Mutating a nanobody against Streptomyces immunity protein Imm1

The target is immunity protein Imm1 from Streptomyces, possibly a single domain of it: MRTELTDAAIADGTAGTVLQVRLEDWFEVQIITGHTSQCSPRPASPHPSQWDLAASAPVGFAGPYDTLQVGLVPPLSAPEGWPQPLPAHPRQDPYDTSAAIWFGQVPAAQLRELVRAHGGENAHQYPSDEDWAQPYE

The starting binder is a nanobody (VHH) of 116 residues: QVQLQESGGGLVQAGGSLRLSCVASGRSVSTDEMVWFRQAPGKERKFVAAIHRTSTPYAESVKGRFTISRDNAKNTVHLQMNSLKPEDTAVYYCHSNNWPLIAHYWGKGTQVTVSS

In silico complex, binder last:
């Protein structure tokens, strides 16, 4: 059972970018940590302003995280006991009909449990790495 | 905007064949990952097959019976389904994934019913 991407996101964070993780059943989870995310600890903004979310870790904090902001791409739904979903965010691509439903402050253990319940991470992740292209052939 | 339309479903006897099509409009999906899912009554939607470049992974339950293919000139993806079984009865959904844009699109589905 593969969990390497999830484990790395918990241990080292995602540095303010969305990490897309394909599960063994081909559903998708999205994970984000950073100074604009609902995660704990939350790193401070490198460019502070009065609009910043309250920080609980210094600038450049990478992890480990106790909680993360997690997106579930429909039809994947939250297991029992998850936090309430965050308010819907305006879509960056108005033509995307299957936007993730975001949950803030998801405990790392609950994220791991979701990944395991779906069989772990798929060997065929998105092609951002040459090594991933080989498993399909 | 991308719109996906499935066709080719219907009623077929066990052992028969059907060919599903998914036609995309709004933009080219030639660089997208195109995926077929299916949903049997009362069940969760499940992966069937995907195509990206030359890669065509299949669910274990359909390997050797189903073949996914792509016709980029027609902006279309096909699912050739042979040796159909009653357990293949489901609504079949086409899915387009443009992962660089983190964008997911679904068709409305086409019903496949396999009688024994």
């Amino acid at each position: 059972m593969r969990t390497e991407l999830t484990d790395a996101a918990i241990a080292d964070g995602t540095a303010g970018t969305v990490l897309q993780v394909r599960l063994e059943d081909w559903f998708e989870v999205q994970i984000i940590t950073g100074h604009t995310s609902q995660c704990s600890p939350r790193p401070a903004s490198p460019h502070p302003s009065q609009w910043d979310l309250a920080a609980s870790a210094p600038v450049g904090f990478a992890g480990p995280y106790d909680t993360l902001q997690v997106g579930l791409v429909p039809p994947l739904s939250a297991p029992e006991g998850w936090p309430q979903p965050l308010p819907a965010h305006p879509r960056q691509d108005p033509y995307d009909t299957s936007a993730a439903i975001w949950f803030g402050q998801v405990p790392a253990a609950q994220l791991r449990e979701l990944v395991r319940a779906h069989g772990g991470e798929n060997a065929h992740q998105y092609p951002s790495d040459e090594d991933w292209a080989q498993p399909y052939e | 905007q991308v719109q996906l339309q499935e066709s080719g479903g219907g009623l077929v006897q066990a052992g028969g064949s059907l060919r599903l099509s998914c036609v995309a409009s709004g933009r080219s999906v030639s660089t997208d990952e195109m995926v077929w899912f299916r949903q049997a009554p009362g069940k969760e939607r499940k992966f069937v097959a995907a195509i990206h470049r030359t890669s065509t992974p299949y669910a274990e339950s359909v390997k050797g019976r189903f073949t996914i293919s792509r016709d980029n000139a027609k902006n279309t993806v096909h699912l050739q389904m042979n040796s159909l079984k009653p357990e293949d009865t489901a609504v079949y959904y086409c899915h387009s994934n443009n992962w660089p844009l983190i964008a997911h699109y679904w068709g409305k589905g086409t019903q496949v019913t396999v009688s024994s």

The site centers on the target's strand residues Q20, R22, W26, F27 and E28, along with neighboring loops. In the starting model, binder framework residues F37 and F47 lie against target W26, CDR1 reaches target R22, and CDR3 spreads across the target from V18 to S98 and Y126. Numbering runs sequentially along each chain and follows no antibody scheme.

All structures and binding effects here are inferred by computation, and none has been observed. Each candidate carries one new binder mutation and is compared with the baseline, the best design so far. A mutation is carried forward only if it improves on that baseline.

Q: T56V changes a CDR2 threonine that has no steady contact with the target. If it were adopted, would it be worth keeping for binding purposes?

A: Not especially; predicted binding barely changes. The valine makes no steady contact either, so the lost hydroxyl probably matters little. Elsewhere, binder R53 and W99 gain hydrogen bonds to the target's backbone and binder H104 loses one, with no net benefit.

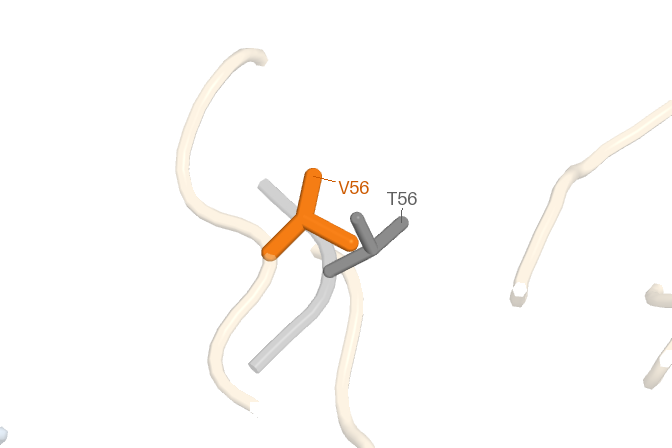
T56V has no target residue near enough to draw; in the close-ups, the old side chain is gray, the new one orange and target residues blue. Throughout, dashed lines are the polar contacts of just the one model drawn; a bond that most other predictions lack is treated as absent in the text.

Q: H104I replaces a CDR3 histidine that hydrogen-bonds to target E28, rests against target V73 and S98, and bonds through its backbone to target D96, T97 and S98. Is this variant a weaker or stronger partner for the target?

A: Much weaker, the prediction suggests. The binder can no longer be placed reliably on the target. Isoleucine has no polar group to offer target E28, and its branched shape may fit poorly where a flat ring sat.

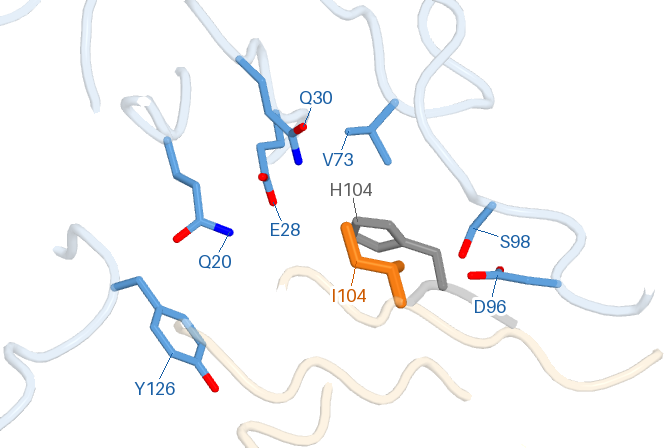
H104I is shown with target E28, Q30, V73, D96 and S98.

Q: H104N puts a polar amide in place of the same histidine, the partner of target E28, V73 and S98. Is it true that this would leave binding unaffected?

A: No, predicted binding drops sharply, and again no dependable bound arrangement emerges. Asparagine can donate hydrogen bonds, so polarity alone seems insufficient. The position probably needs histidine's reach and ring surface too.

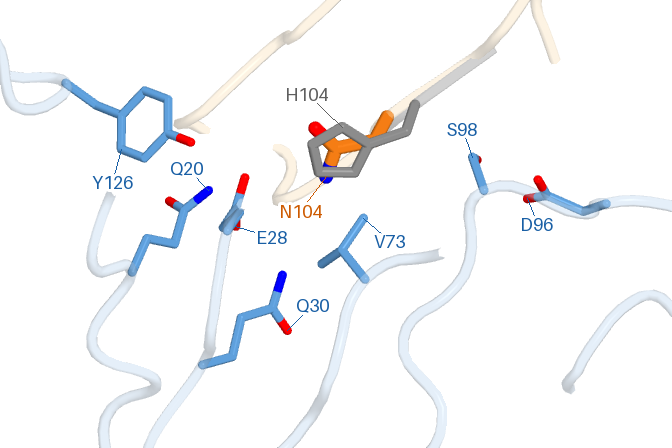
H104N is shown with target E28, Q30, V73, D96 and S98.

Q: I102R replaces a CDR3 isoleucine lying against target V18 and Q20. What's it likely to do to binding?

A: Likely nothing, by the computed comparison. Arginine gives up target V18 but stays against Q20 and hydrogen-bonds to it. The polar contact may roughly repay the lost hydrophobic one.

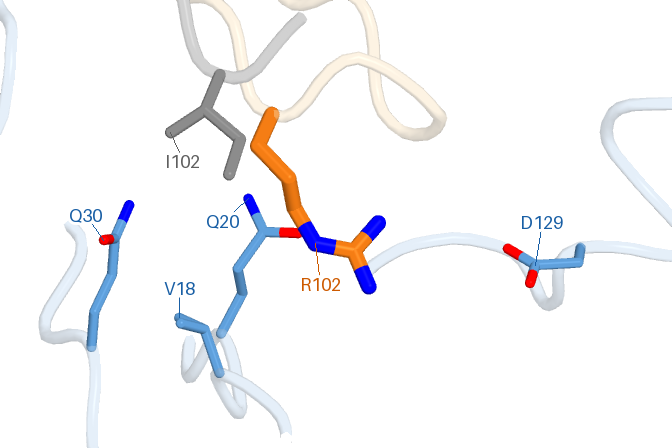
I102R is shown with target V18, Q20, Q30 and D129.

Q: Y105I removes a CDR3 tyrosine that hydrogen-bonds to target D93 and lies against target Y95 and D96. Hypothetically, would it make this binder worse at binding the target or better?

A: Worse, in the prediction. Isoleucine only grazes the target from Y95 to S98, and binder H104 loses its backbone bonds to target D96 and T97. The broad aromatic side chain probably helps seat CDR3 against this loop.

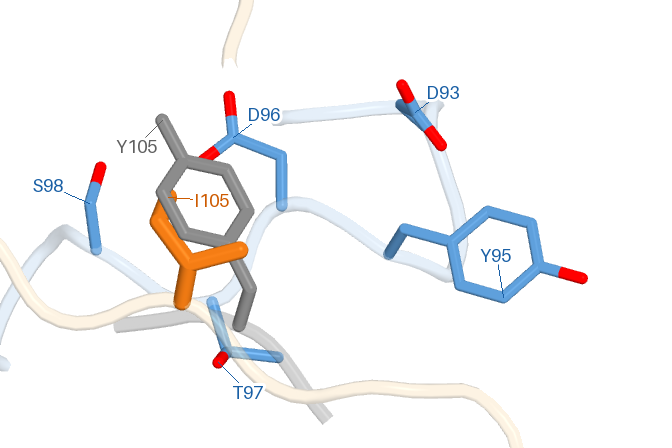
Y105I is shown with target D93, Y95, D96, T97 and S98.

Q: N97D alters a CDR3 asparagine in light contact with target R22, E28 and Y126. Could you tell me whether this variant binds more tightly or more loosely than the baseline?

A: Far more loosely, as modelled, and its placement on the target becomes uncertain. Aspartate has nearly the same shape but trades the amide's hydrogen-bond donor for a negative charge. That probably sits badly beside target E28, even with R22 nearby.

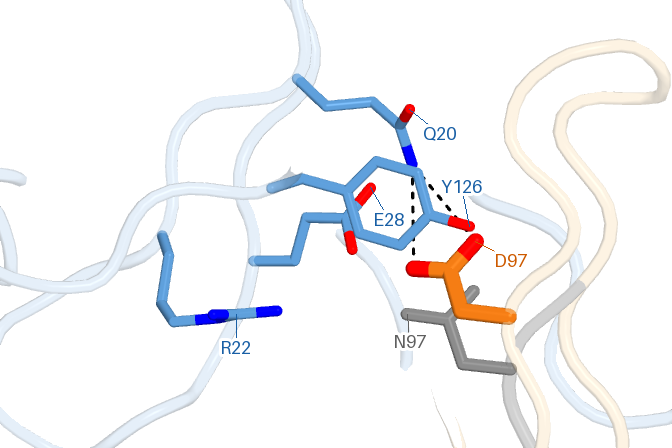
N97D is shown with target Q20, R22, E28 and Y126.

Q: W99F shrinks a CDR3 ring that rests on target Y126 and P127. If it were adopted, would it be worth keeping?

A: Not especially; computed binding stays about level. Phenylalanine keeps both contacts and also meets target W132. Either aromatic ring seems able to cover this ring-rich patch.

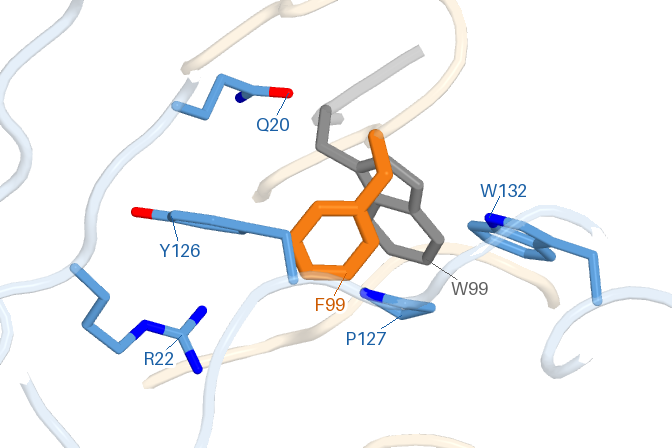
W99F is shown with target Y126, P127 and W132.

Q: E33L replaces the CDR1 glutamate that forms a salt bridge with target R22. Is this variant a weaker or stronger partner?

A: Much weaker, it appears from the model, which yields no trustworthy complex. Leucine cannot pair with arginine, so the likely cost is leaving the charge of target R22 without its binder partner.

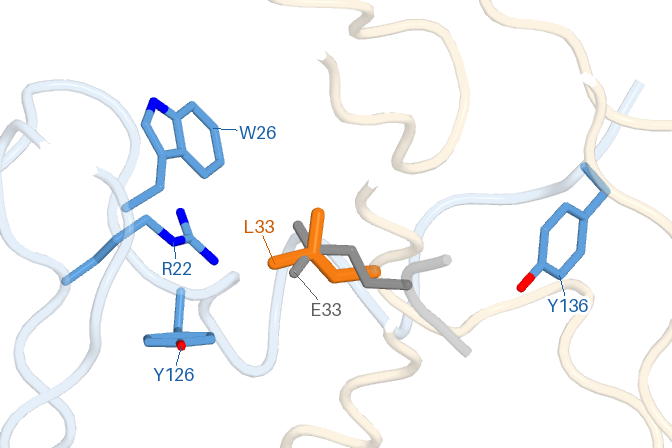
E33L is shown with target R22, W26, Y126 and Y136.

Q: A103G removes the methyl group of a CDR3 alanine that just brushes target D93 and D96. Is it true that binding would be unaffected?

A: No, binding is predicted to fall steeply. Glycine has no steady target contact, and neighboring binder H104 loses its backbone bonds to target D96 and T97. The faint contacts of alanine hardly explain so large a loss; more plausibly, glycine lets CDR3 stray from its binding shape.

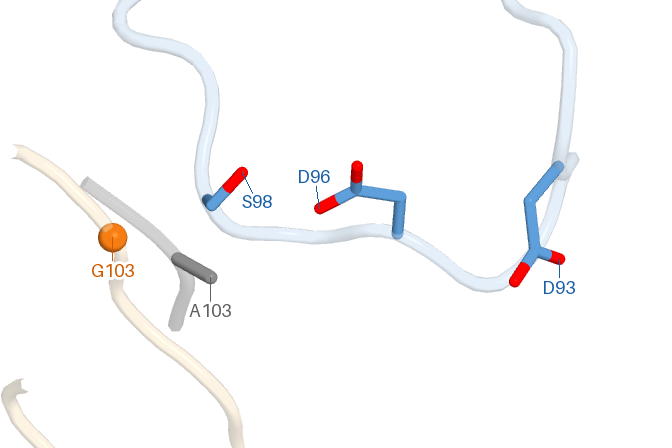
A103G is shown with target D93, D96 and S98.

Q: A103P puts proline in place of that alanine, at the fringe of target D93 and D96. What's it likely to do to binding?

A: Likely diminish it greatly, with no convincing bound structure predicted. Proline restricts the backbone and lacks an amide hydrogen. Since loosening and stiffening both fare badly, this position probably supports a particular loop conformation.

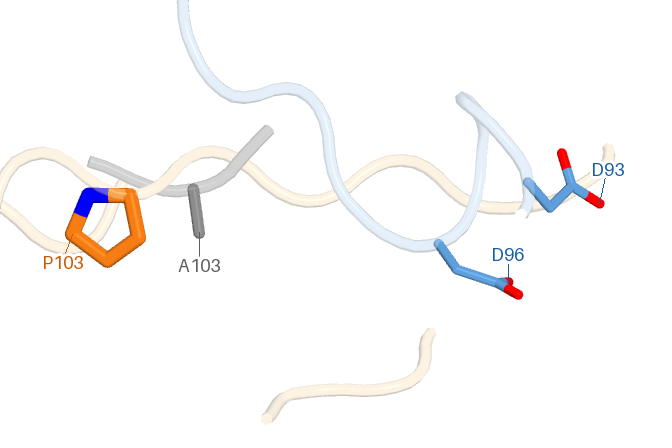
A103P is shown with target D93 and D96.

Q: N97I makes a hydrophobic residue of the asparagine that grazes target R22, E28 and Y126. Hypothetically, would the binder be worse or better?

A: Far worse, by computation, and where it sits becomes unclear. Isoleucine brings a branched, nonpolar group among charged and polar neighbors. Together with N97D, this suggests the spot prefers a polar but neutral side chain.

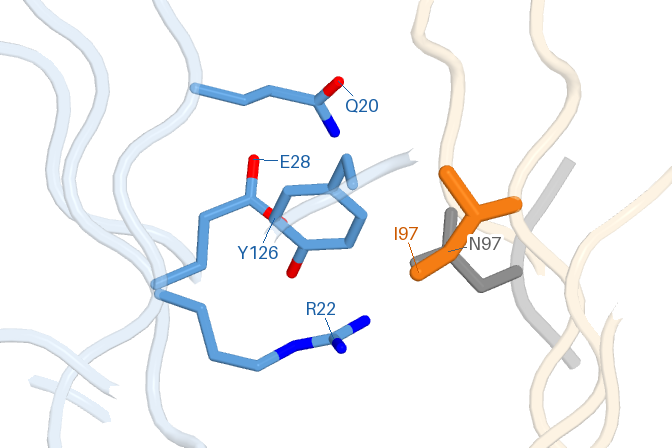
N97I is shown with target Q20, R22, E28 and Y126.

Q: I102G strips away the side chain that lies against target V18 and Q20. Would you say this variant binds more tightly or more loosely than the baseline?

A: More loosely, according to the model. Glycine only skims target Q20, and binder H104 loses its backbone bonds to target D96, T97 and S98. Since arginine is tolerated, the need here seems to be a substantial side chain that covers Q20 and steadies the loop, whether or not it is hydrophobic.

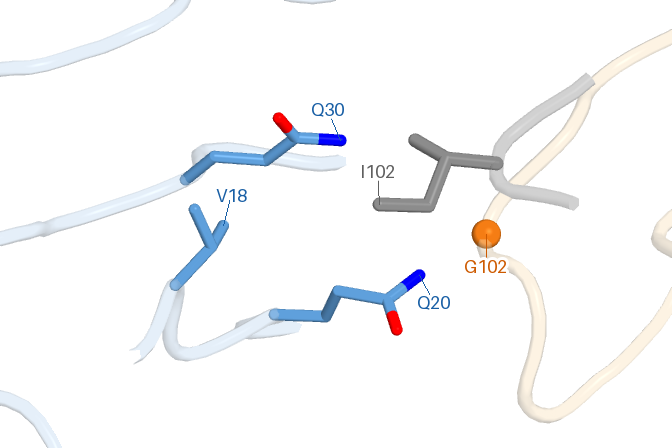
I102G is shown with target V18, Q20 and Q30.

Q: E33I exchanges the salt-bridge partner of target R22 for isoleucine. If it were adopted, would it be worth keeping?

A: No, predicted binding declines severely, and the model cannot settle on a complex. As with leucine, hydrophobic bulk apparently cannot stand in for the negative charge.

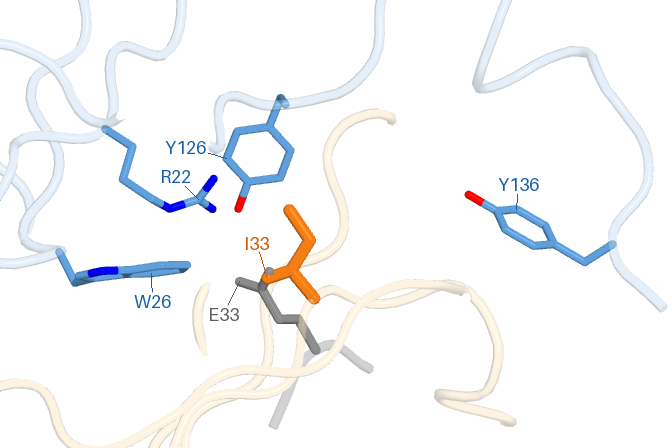
E33I is shown with target R22, W26, Y126 and Y136.

Q: R53G removes a CDR2 arginine that has no steady target contact in the baseline. Is this variant a weaker or stronger partner?

A: Apparently neither, in the prediction. Glycine likewise makes no lasting contact, and the other contacts hold. In this baseline the arginine seems to contribute little.

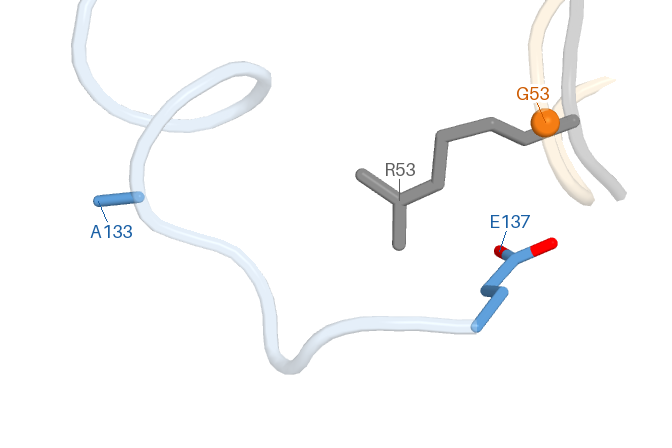
R53G is shown with target A133 and E137.

Q: E33V places a smaller, nonpolar side chain where glutamate pairs with target R22. Is it true that binding would be unaffected?

A: No, modelled binding drops drastically, again without a reliable placement. Leucine, isoleucine and valine differ in shape but share an outcome, which points to the missing carboxylate as the cause.

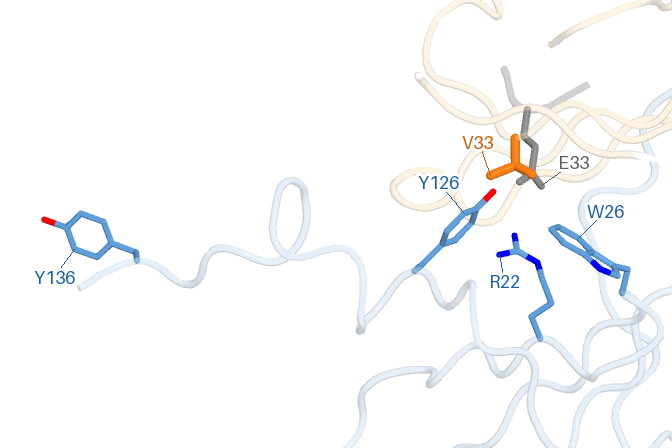
E33V is shown with target R22, W26, Y126 and Y136.

Q: H52R lengthens a CDR2 residue that makes only glancing contact with target P127. What's it likely to do to binding?

A: Likely enhance it, the model indicates, so H52R enters the baseline. The arginine lies against target H124 and hydrogen-bonds to the backbone of target Q125. Binder R53 now engages target Q134, and binder R70 meets target Y136. These gains apparently outweigh a like charge close to target R22 and the loss of the hydrogen bonds from binder H104 to target D96 and from binder Y105 to target D93.

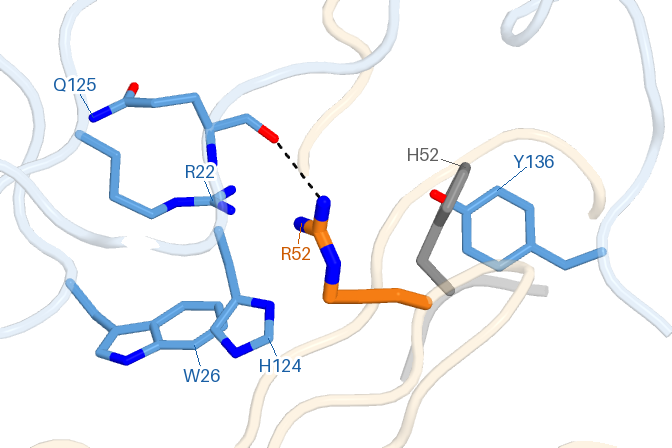
H52R is shown with target R22, H124, Q125 and Y136, with the old binder laid onto the new pose.

Q: N97S shortens an asparagine that, in the H52R baseline, both hydrogen-bonds to and rests against target Y126. Hypothetically, would the binder be worse or better?

A: Worse, as computed, so the baseline keeps N97. Serine scarcely reaches target Y126, binder W99 also loses that residue, and binder R53 lets go of target Q134. A new contact between binder I102 and target Y126 does not make up for it. Neutral polarity seems to need asparagine's length as well.

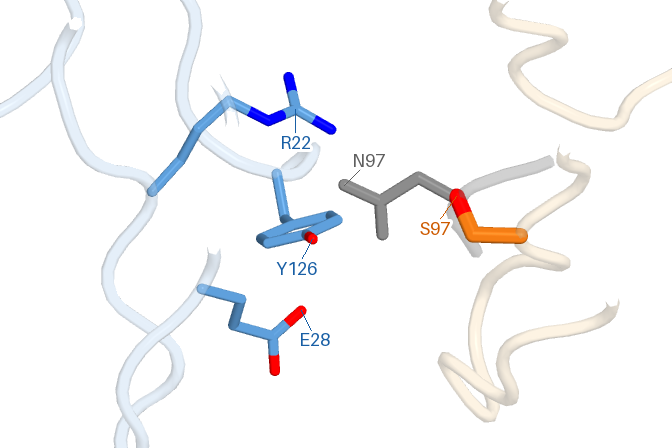
N97S is shown with target R22, E28 and Y126.

Q: E33D shortens the glutamate that forms the salt bridge with target R22. Could you tell me whether this variant binds more tightly or more loosely than the baseline?

A: More tightly, in the prediction, and E33D joins H52R in the baseline. Aspartate keeps the salt bridge. Binder N97 gains a hydrogen bond to target E28, while binder R53 trades its hydrogen bond to target Q134 for one to the backbone of target D131. The shorter acid may let the surrounding loops settle better, though the contacts do not establish why it is preferred.

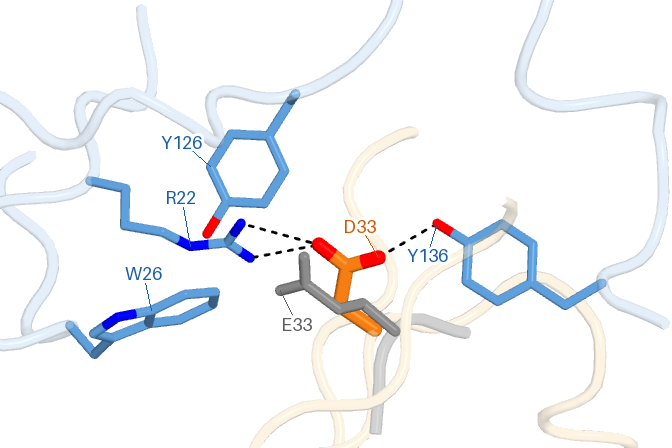
E33D is shown with target R22, W26, Y126 and Y136.

The best design overall carries H52R and E33D. It has a confidently modelled interface and is predicted to bind better than the starting nanobody: QVQLQESGGGLVQAGGSLRLSCVASGRSVSTDDMVWFRQAPGKERKFVAAIRRTSTPYAESVKGRFTISRDNAKNTVHLQMNSLKPEDTAVYYCHSNNWPLIAHYWGKGTQVTVSS

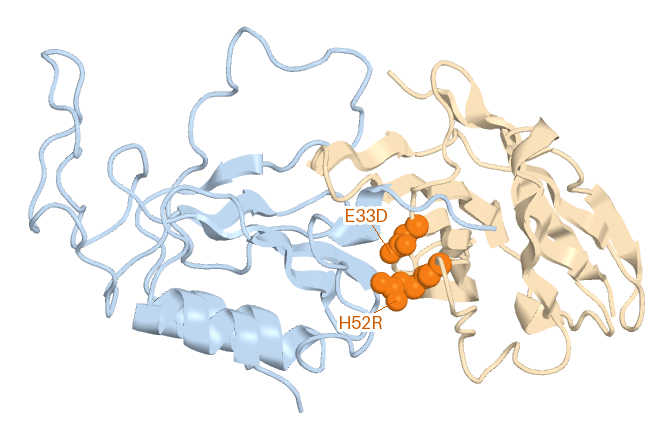
The whole final complex is shown with the target in pale blue, the binder in pale orange and the side chains that differ from the start as orange spheres.

The predictions favor an acid at binder position 33 to pair with target R22, with aspartate ahead of glutamate in the presence of R52. They favor arginine at 52 to reach target H124 and Q125, asparagine at 97 to hydrogen-bond with target E28 and Y126, and histidine at 104, which in the final model bonds to target E28 and Q30 and rests against V73 and S98.

There is more latitude at binder position 99, where tryptophan or phenylalanine covers target Y126 and P127, and at 102, where isoleucine or arginine covers target Q20. Binder positions 53 and 56 tolerate the mutations tried in the starting design, although R53 does contact the target in the final one. Binder V35, F37, F47, A50 and P57 surround target W26, and binder R45 and W106 meet target P75; these positions are untested, so their importance is inferred from structure alone.

The predictions argue against aliphatic residues at binder position 33, against aspartate, isoleucine or serine at 97, and against isoleucine or asparagine at 104. They also disfavor glycine at 102, glycine or proline at 103, and isoleucine at 105, all of which probably disturb how CDR3 lies along the target.